# Designing a minibinder against a polysaccharide deacetylase

A methionine on a helix of the target, a polysaccharide deacetylase from Bacillota, offers a greasy foothold amid alanines and charged side chains. A 66-residue minibinder lies over this patch with its first and third helices. All structures and binding effects here are computed rather than measured, and may be mistaken.

Target sequence: MQDSREKKQCLIFVRNNANDTADRIEAYAKKSGMKVVETIFNTDKKAVERLRYYIERDAIICVLVRDVVDISMELNEIKAVMTLAAEHGISINAESRGYEPALISYE

Starting binder: SEEIREAIERGWEEYGNDPDRFLSRVVEELRRRGVSEERIRRIVRALKNMAPQLQDRIRAEAAAAQ

Computed backbone of the complex, before any changes:
Amino acid sequence: MQDSREKKQCLIFVRNNANDTADRIEAYAKKSGMKVVETIFNTDKKAVERLRYYIERDAIICVLVRDVVDISMELNEIKAVMTLAAEHGISINAESRGYEPALISYE
Amino acid sequence: SEEIREAIERGWEEYGNDPDRFLSRVVEELRRRGVSEERIRRIVRALKNMAPQLQDRIRAEAAAAQ
Repeated sequence: MQDSREKKQCLIFVRNNANDTADRIEAYAKKSGMKVVETIFNTDKKAVERLRYYIERDAIICVLVRDVVDISMELNEIKAVMTLAAEHGISINAESRGYEPALISYE
Repeated sequence: SEEIREAIERGWEEYGNDPDRFLSRVVEELRRRGVSEERIRRIVRALKNMAPQLQDRIRAEAAAAQ
């Protein structure tokens, strides 16, 4: 049984220097009752590696982005991140698509 | 695991044809590989969120190539 006092955790991933975007997404996460474990700015290829690290640790329920294109300009890299996230039951919720509620499983 | 990743990747190849069939195929393959129903449910929920986002990206790339 999950302790009801623990907030579900999310990760925010945005383009380099996208401070306004990060602020909007953080406000959404707060409104949705989620704790943001980190806001990653996509400054170089290490940013995507850090995103994959959080997904592999299986500690978050979702990744919040403006749009999945902000993860990578390469379709194959977007697909690979999505596949890794799906393997762990982690969704990628995009502002451009109106976000979906974070998937919560207490089973 | 690599088995779950392969099942999902194979399903992506079919997504553009029929999104509902995409999910059914992933579920069939995961069951065949012995993945628990609870884990399958979690994977499917994530894929329902992400598959439309990927399809929109594919369409955008096709449009840009014209």

Each variant carries substitutions in the binder and is compared with the baseline, the best design up to that point.

## Around the target's helical face

Problem: Does W12N with R45Q hurt predicted binding?

Solution: Yes, badly. Binder W12, in helix 1, packs against target K79 and hydrogen-bonds to target T83, whereas the small asparagine only grazes K79. The binder's hydrogen bond and salt bridge to target E87 also vanish. In helix 3, Q45 gains packing on target Y106. Losing the broad tryptophan ring is a plausible cause, though the substitutions are not separated.

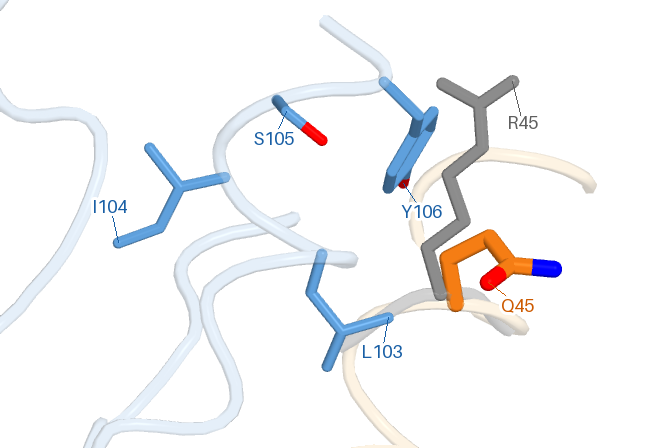
R45Q near target I104, S105 and Y106, with the old side chain gray, the new one orange and target residues blue. Throughout, dashed lines are the polar contacts of just the one model drawn; the discussion ignores those that don't recur across predictions.

Problem: Would R42M make the modelled binding worse or better?

Solution: Neither, so the baseline stands. In helix 3, R42 forms a salt bridge with target D58 and a hydrogen bond to the backbone of target H88. Methionine trades both for packing on target G89, suggesting that these polar links are replaceable.

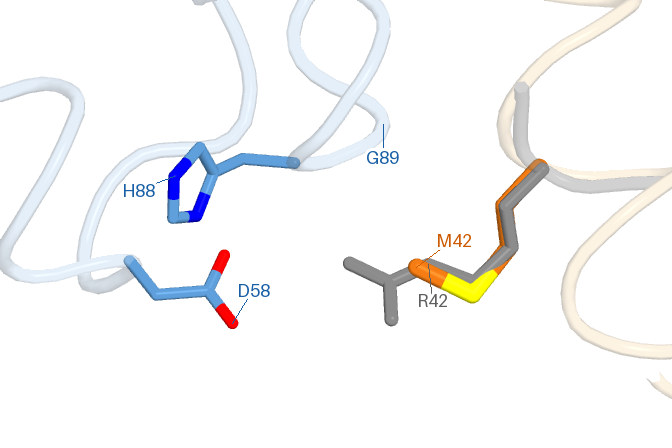
R42M with target D58, H88 and G89.

Problem: What does W12T with E61F do to predicted affinity?

Solution: It reduces it sharply. The variant has no reliable bound arrangement, so its contacts cannot be read. Threonine is probably too short to replace W12 against target K79 and T83. However, phenylalanine in helix 3, where E61 only brushes target M73 and L75, could share the blame.

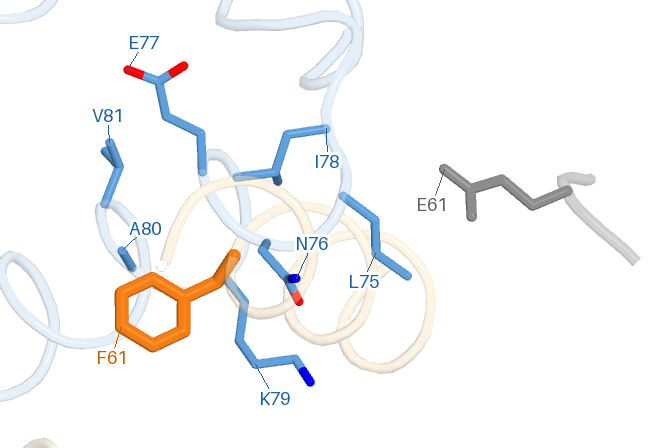
E61F laid onto the baseline's pose, near target L75 through V81.

Problem: Is M50L expected to hurt binding?

Solution: No, it helps greatly, and M50L enters the baseline. Both side chains reach from helix 3 to target M82, A85, A86 and I92, while binder A46 loses its contact with A86. The contacts do not explain the gain. Leucine, branched and less flexible than methionine, may fit this hydrophobic patch more snugly and give up less freedom on binding.

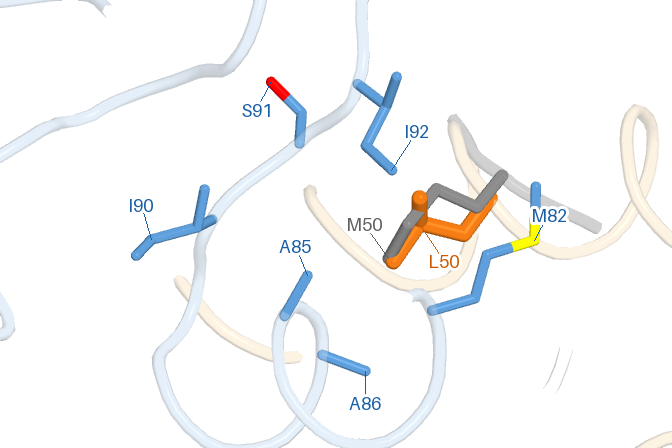
M50L among target M82, A85, A86 and I92.

Problem: Hypothetically, would I4V with E13D make this binder worse or better?

Solution: Neither, by prediction, and the pair is not kept. In this baseline, neither helix 1 position holds a lasting contact. V4 now packs on target E87 and D13 forms a salt bridge with target K79, but binder R57 loses target V69. New contacts need not add up to a net gain.

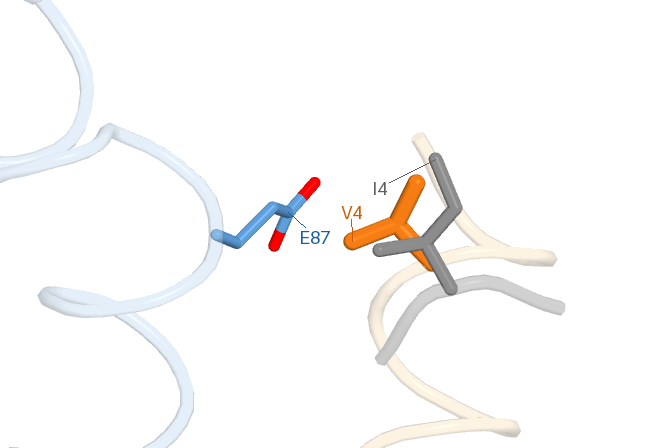
I4V beside target E87.

## The target's strand and the surfaces beside it

Problem: How does R25E with N49S affect computed affinity?

Solution: It lowers it greatly. Position 25, in helix 2, has no stable target contact either way. In helix 3, N49 packs on target S91 and P101 and hydrogen-bonds to the backbones of target I92 and E100. The shorter serine keeps all but the E100 bond. Binder R5 also loses packing on target T83, and L50 on target A85. The missing bond is a suspect, though the charge reversal may matter too.

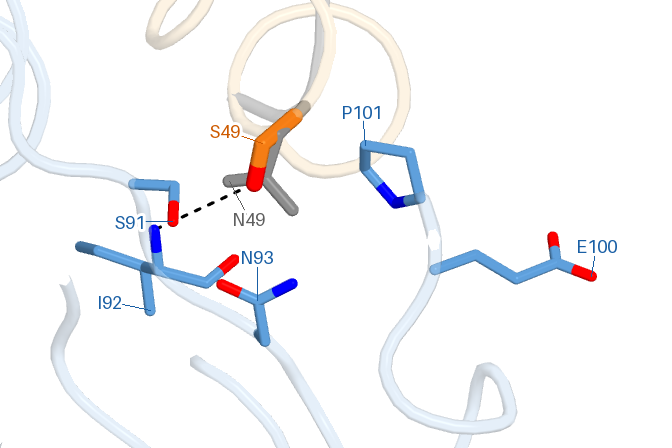
N49S with target S91, I92, E100 and P101.

Problem: Does W12D with R57W hurt binding in the model?

Solution: Yes, severely, leaving no trustworthy pose. In the baseline, W12 covers target K79 and M82 and bonds to target T83, while R57 in helix 3 lies along target V68, V69 and I78. Aspartate offers little packing surface, and a rigid tryptophan may not fit where flexible arginine does. Either could be responsible.

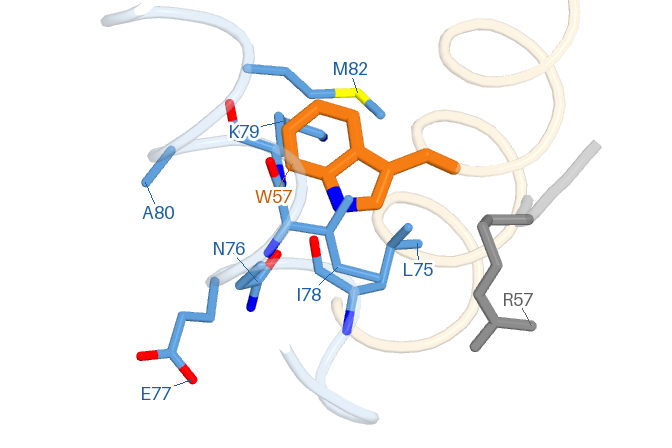
R57W laid onto the baseline's pose, near target L75, I78, K79 and M82.

Problem: Would E13D with N17D weaken or strengthen predicted binding?

Solution: It strengthens it, and both substitutions join the baseline. D13 forms the salt bridge to target K79 that the longer glutamate does not hold. Loop position 17 stays out of steady contact. The bridge is an appealing explanation, but it also appears alongside I4V with no net gain, so D13 cannot take sole credit.

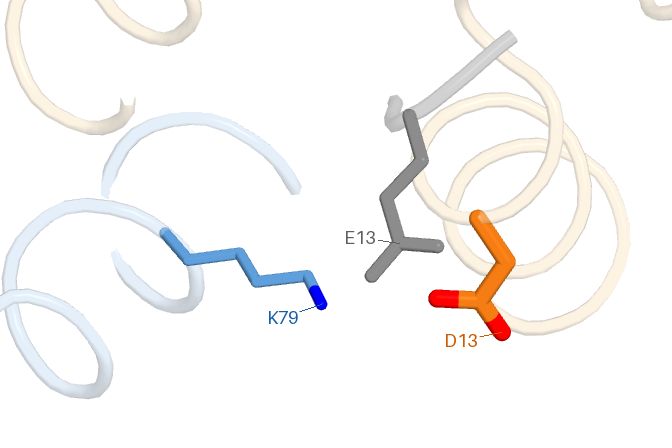
E13D beside target K79.

Problem: What do D20P, I43E and L50R together do to expected affinity?

Solution: They cut it drastically, and no dependable complex emerges. In helix 3, I43 rests on target A86, and L50 nestles among target M82, A85, A86, S91 and I92. Burying charges there is probably costly. Proline at position 20, which only skims target S105 and Y106, might also disturb helix 2.

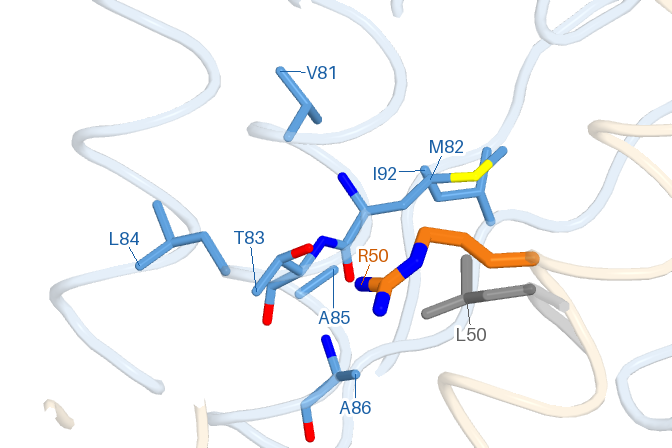
L50R laid onto the baseline's pose, near target M82, A85, A86 and I92.

## The binder's first and second helices

Problem: Do I4Y, R5T and I8Y together hurt predicted binding?

Solution: Yes, a great deal. In helix 1, Y4 still packs on target E87, and T5 keeps target T83 but replaces the E87 salt bridge with hydrogen bonds. Y8 retains T83 and swaps target A86 for E87. Binder I43 also loses A86, while A46 gains target I90. The bulky rings may shift the binder, and the lost charge pairing may add to the cost.

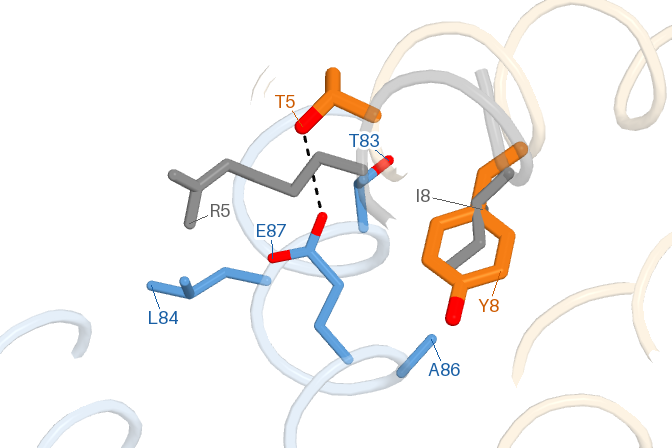
I8Y and R5T with target T83, A86 and E87.

Problem: Would S1A with L23I make modelled binding worse or better?

Solution: Worse. The binder's first residue only grazes target E87 in either form. In helix 2, L23 packs against target Y106, whereas isoleucine merely brushes target I104. Moving the branch closer to the backbone may cost that packing, although S1A is not tested separately.

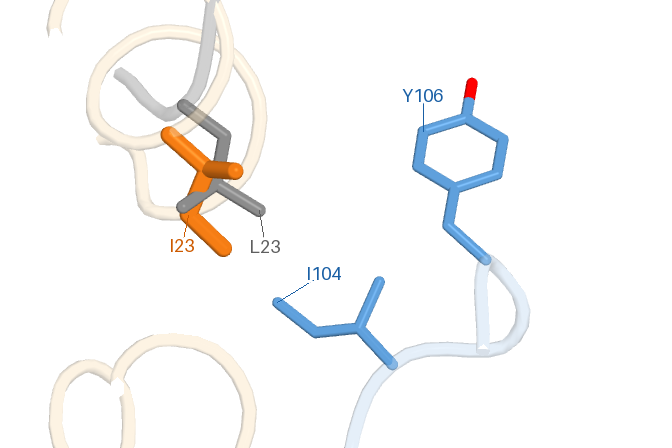
L23I near target I104 and Y106.

Problem: What happens to predicted affinity with D20F, V27F and N49L?

Solution: It falls steeply. In helix 2, D20 and V27 lightly touch target Y106, and neither phenylalanine finds a lasting contact. L49 packs on target S91, E100 and L103 but loses the hydrogen bonds to the target's backbone, and binder L50 loses target A85. Leucine's side chain cannot satisfy backbone polar groups, which may explain part of the drop.

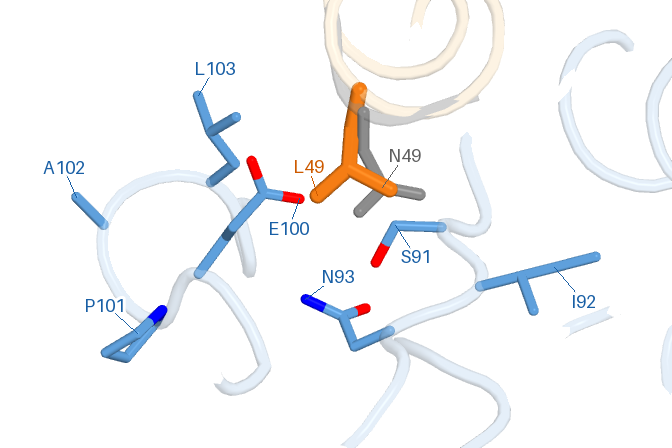
N49L with target S91, I92, E100 and L103.

## Along the binder's third helix

Problem: Does N49S alone hurt computed binding?

Solution: Yes, heavily, so it needs no help from R25E to do damage. Serine keeps the bond to target I92 and packing on target P101, but loses the E100 bond and S91 packing. Binder I43 and L50 lose target A86 and A85 respectively, while A46 gains target I90. Asparagine's amide seems to span strand and loop in a way that a short hydroxyl cannot.

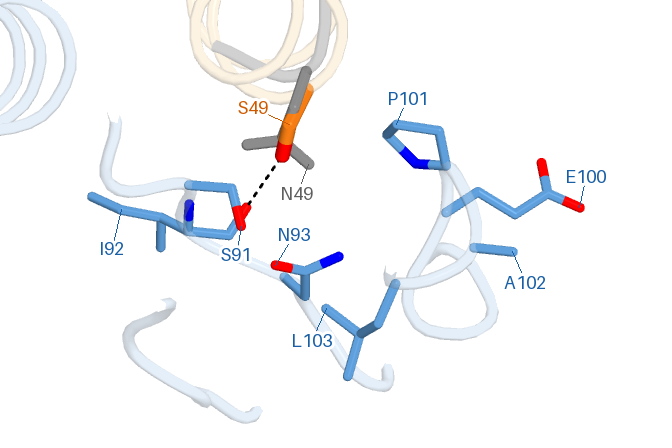
N49S with target S91, I92, E100 and P101.

Problem: Hypothetically, would L54F, Q55A and I58V make this binder worse or better?

Solution: Better, the model says, and all three enter the baseline. F54 keeps leucine's contacts with target K79 and M82 and also reaches target L75. The smaller V58 still packs on L75, and position 55 has no steady contact either way. Binder R5 gains packing on target E87, while I8 loses target A86 and L50 loses target A85. The ring may cover this hydrophobic surface more fully, with valine making room, but the gain belongs to the set.

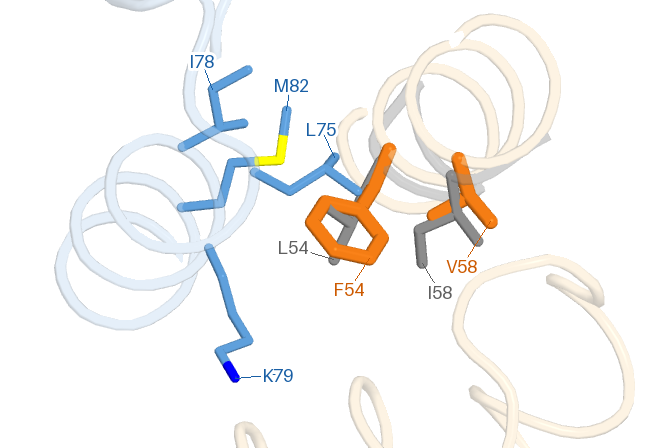
L54F and I58V with target L75, I78, K79 and M82.

Problem: What does A46H do to predicted affinity?

Solution: It reduces it greatly. A46 sits against target G89. Histidine adds a hydrogen bond to that glycine's backbone and packing on target I90, but binder R42, I43 and R57 lose contacts with target H88, A86 and I78 respectively. The ring probably wedges apart surfaces that alanine allows to meet.

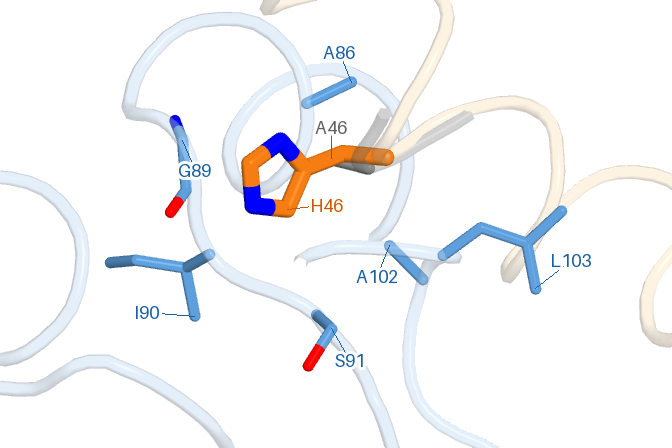
A46H near target A86, G89 and I90.

Problem: Are R5Q, R39V and P52G together expected to hurt binding?

Solution: Yes, markedly. Q5 keeps its packing on target T83 and E87, but the E87 salt bridge becomes a hydrogen bond. V39 loses arginine's faint touch on E87, and G52, like proline, just grazes target R97. Binder W12 now packs on T83 without bonding to it, and R42 and I43 lose target H88 and A86. Less positive charge near E87 and a floppier helix 3 are both possible causes.

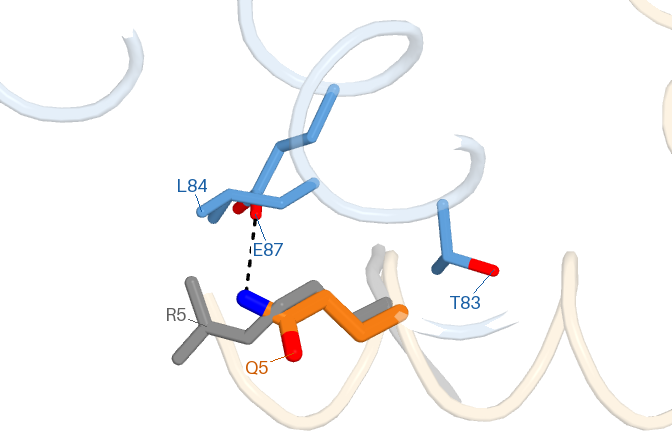
R5Q with target T83, L84 and E87.

Problem: Would K48L make modelled binding worse or better?

Solution: Neither, and it is not adopted. K48 has no persistent target contact, and leucine only brushes target L103, apparently too lightly for its hydrophobicity to count.

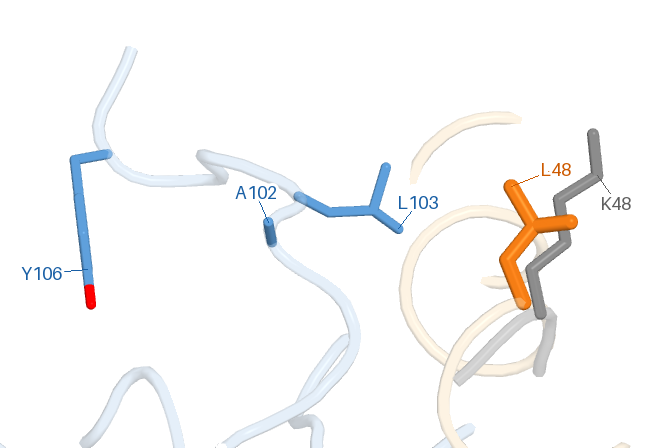
K48L near target A102, L103 and Y106.

Problem: What do D13N, K48N and N49D do to predicted affinity?

Solution: They reduce it. N13 keeps a hydrogen bond to target K79 in place of the salt bridge, and N48 barely reaches target P101. D49 retains its packing and the bond to target I92 but loses the bond to target E100. Aspartate lacks asparagine's side-chain donor and brings negative charge near that glutamate, though the change at position 13 could also contribute.

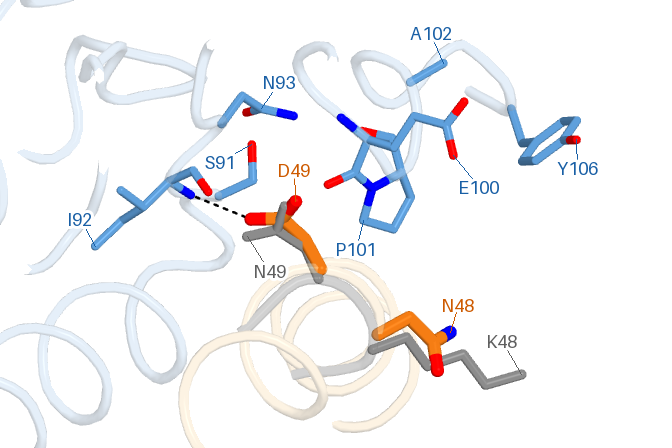
N49D and K48N with target S91, I92, E100 and P101.

## The interface as a whole

The best design carries E13D, N17D, M50L, L54F, Q55A and I58V. It is predicted to bind far better than the starting binder, with a confidently modelled interface.

Final binder: SEEIREAIERGWDEYGDDPDRFLSRVVEELRRRGVSEERIRRIVRALKNLAPQFADRVRAEAAAAQ

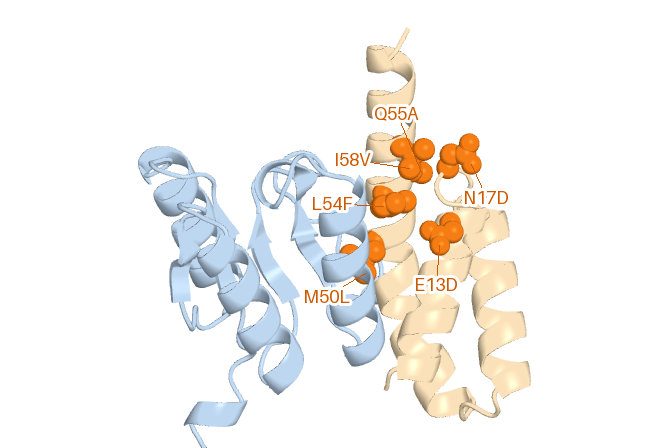
The final complex, with the target pale blue, the binder pale orange and side chains that differ from the start as orange spheres.

The predictions favor a hydrophobic center on the binder's third helix. Leucine at position 50, against target M82, A86 and I92, is the best-supported gain. F54 and V58, adopted together with A55, extend the packing toward target L75. Binder I43 rests on target A86, a contact that several much poorer variants lose, and position 46 appears to need a small side chain against target G89.

Beside this center, the predictions favor asparagine at binder position 49, bonded to the backbones of target I92 and E100. Every variant that replaces it fares worse. In helix 1, the favored set is tryptophan at 12 over target K79 and T83, aspartate at 13 facing K79, and arginine at 5 facing target E87, though each is tested only in combination. Binder positions 42 and 48 tolerate the hydrophobic replacements tried.

The predictions argue against bulk at binder position 46, small polar residues at 12, charges in the hydrophobic center, and any substitution that gains a local contact while loosening the surrounding fit.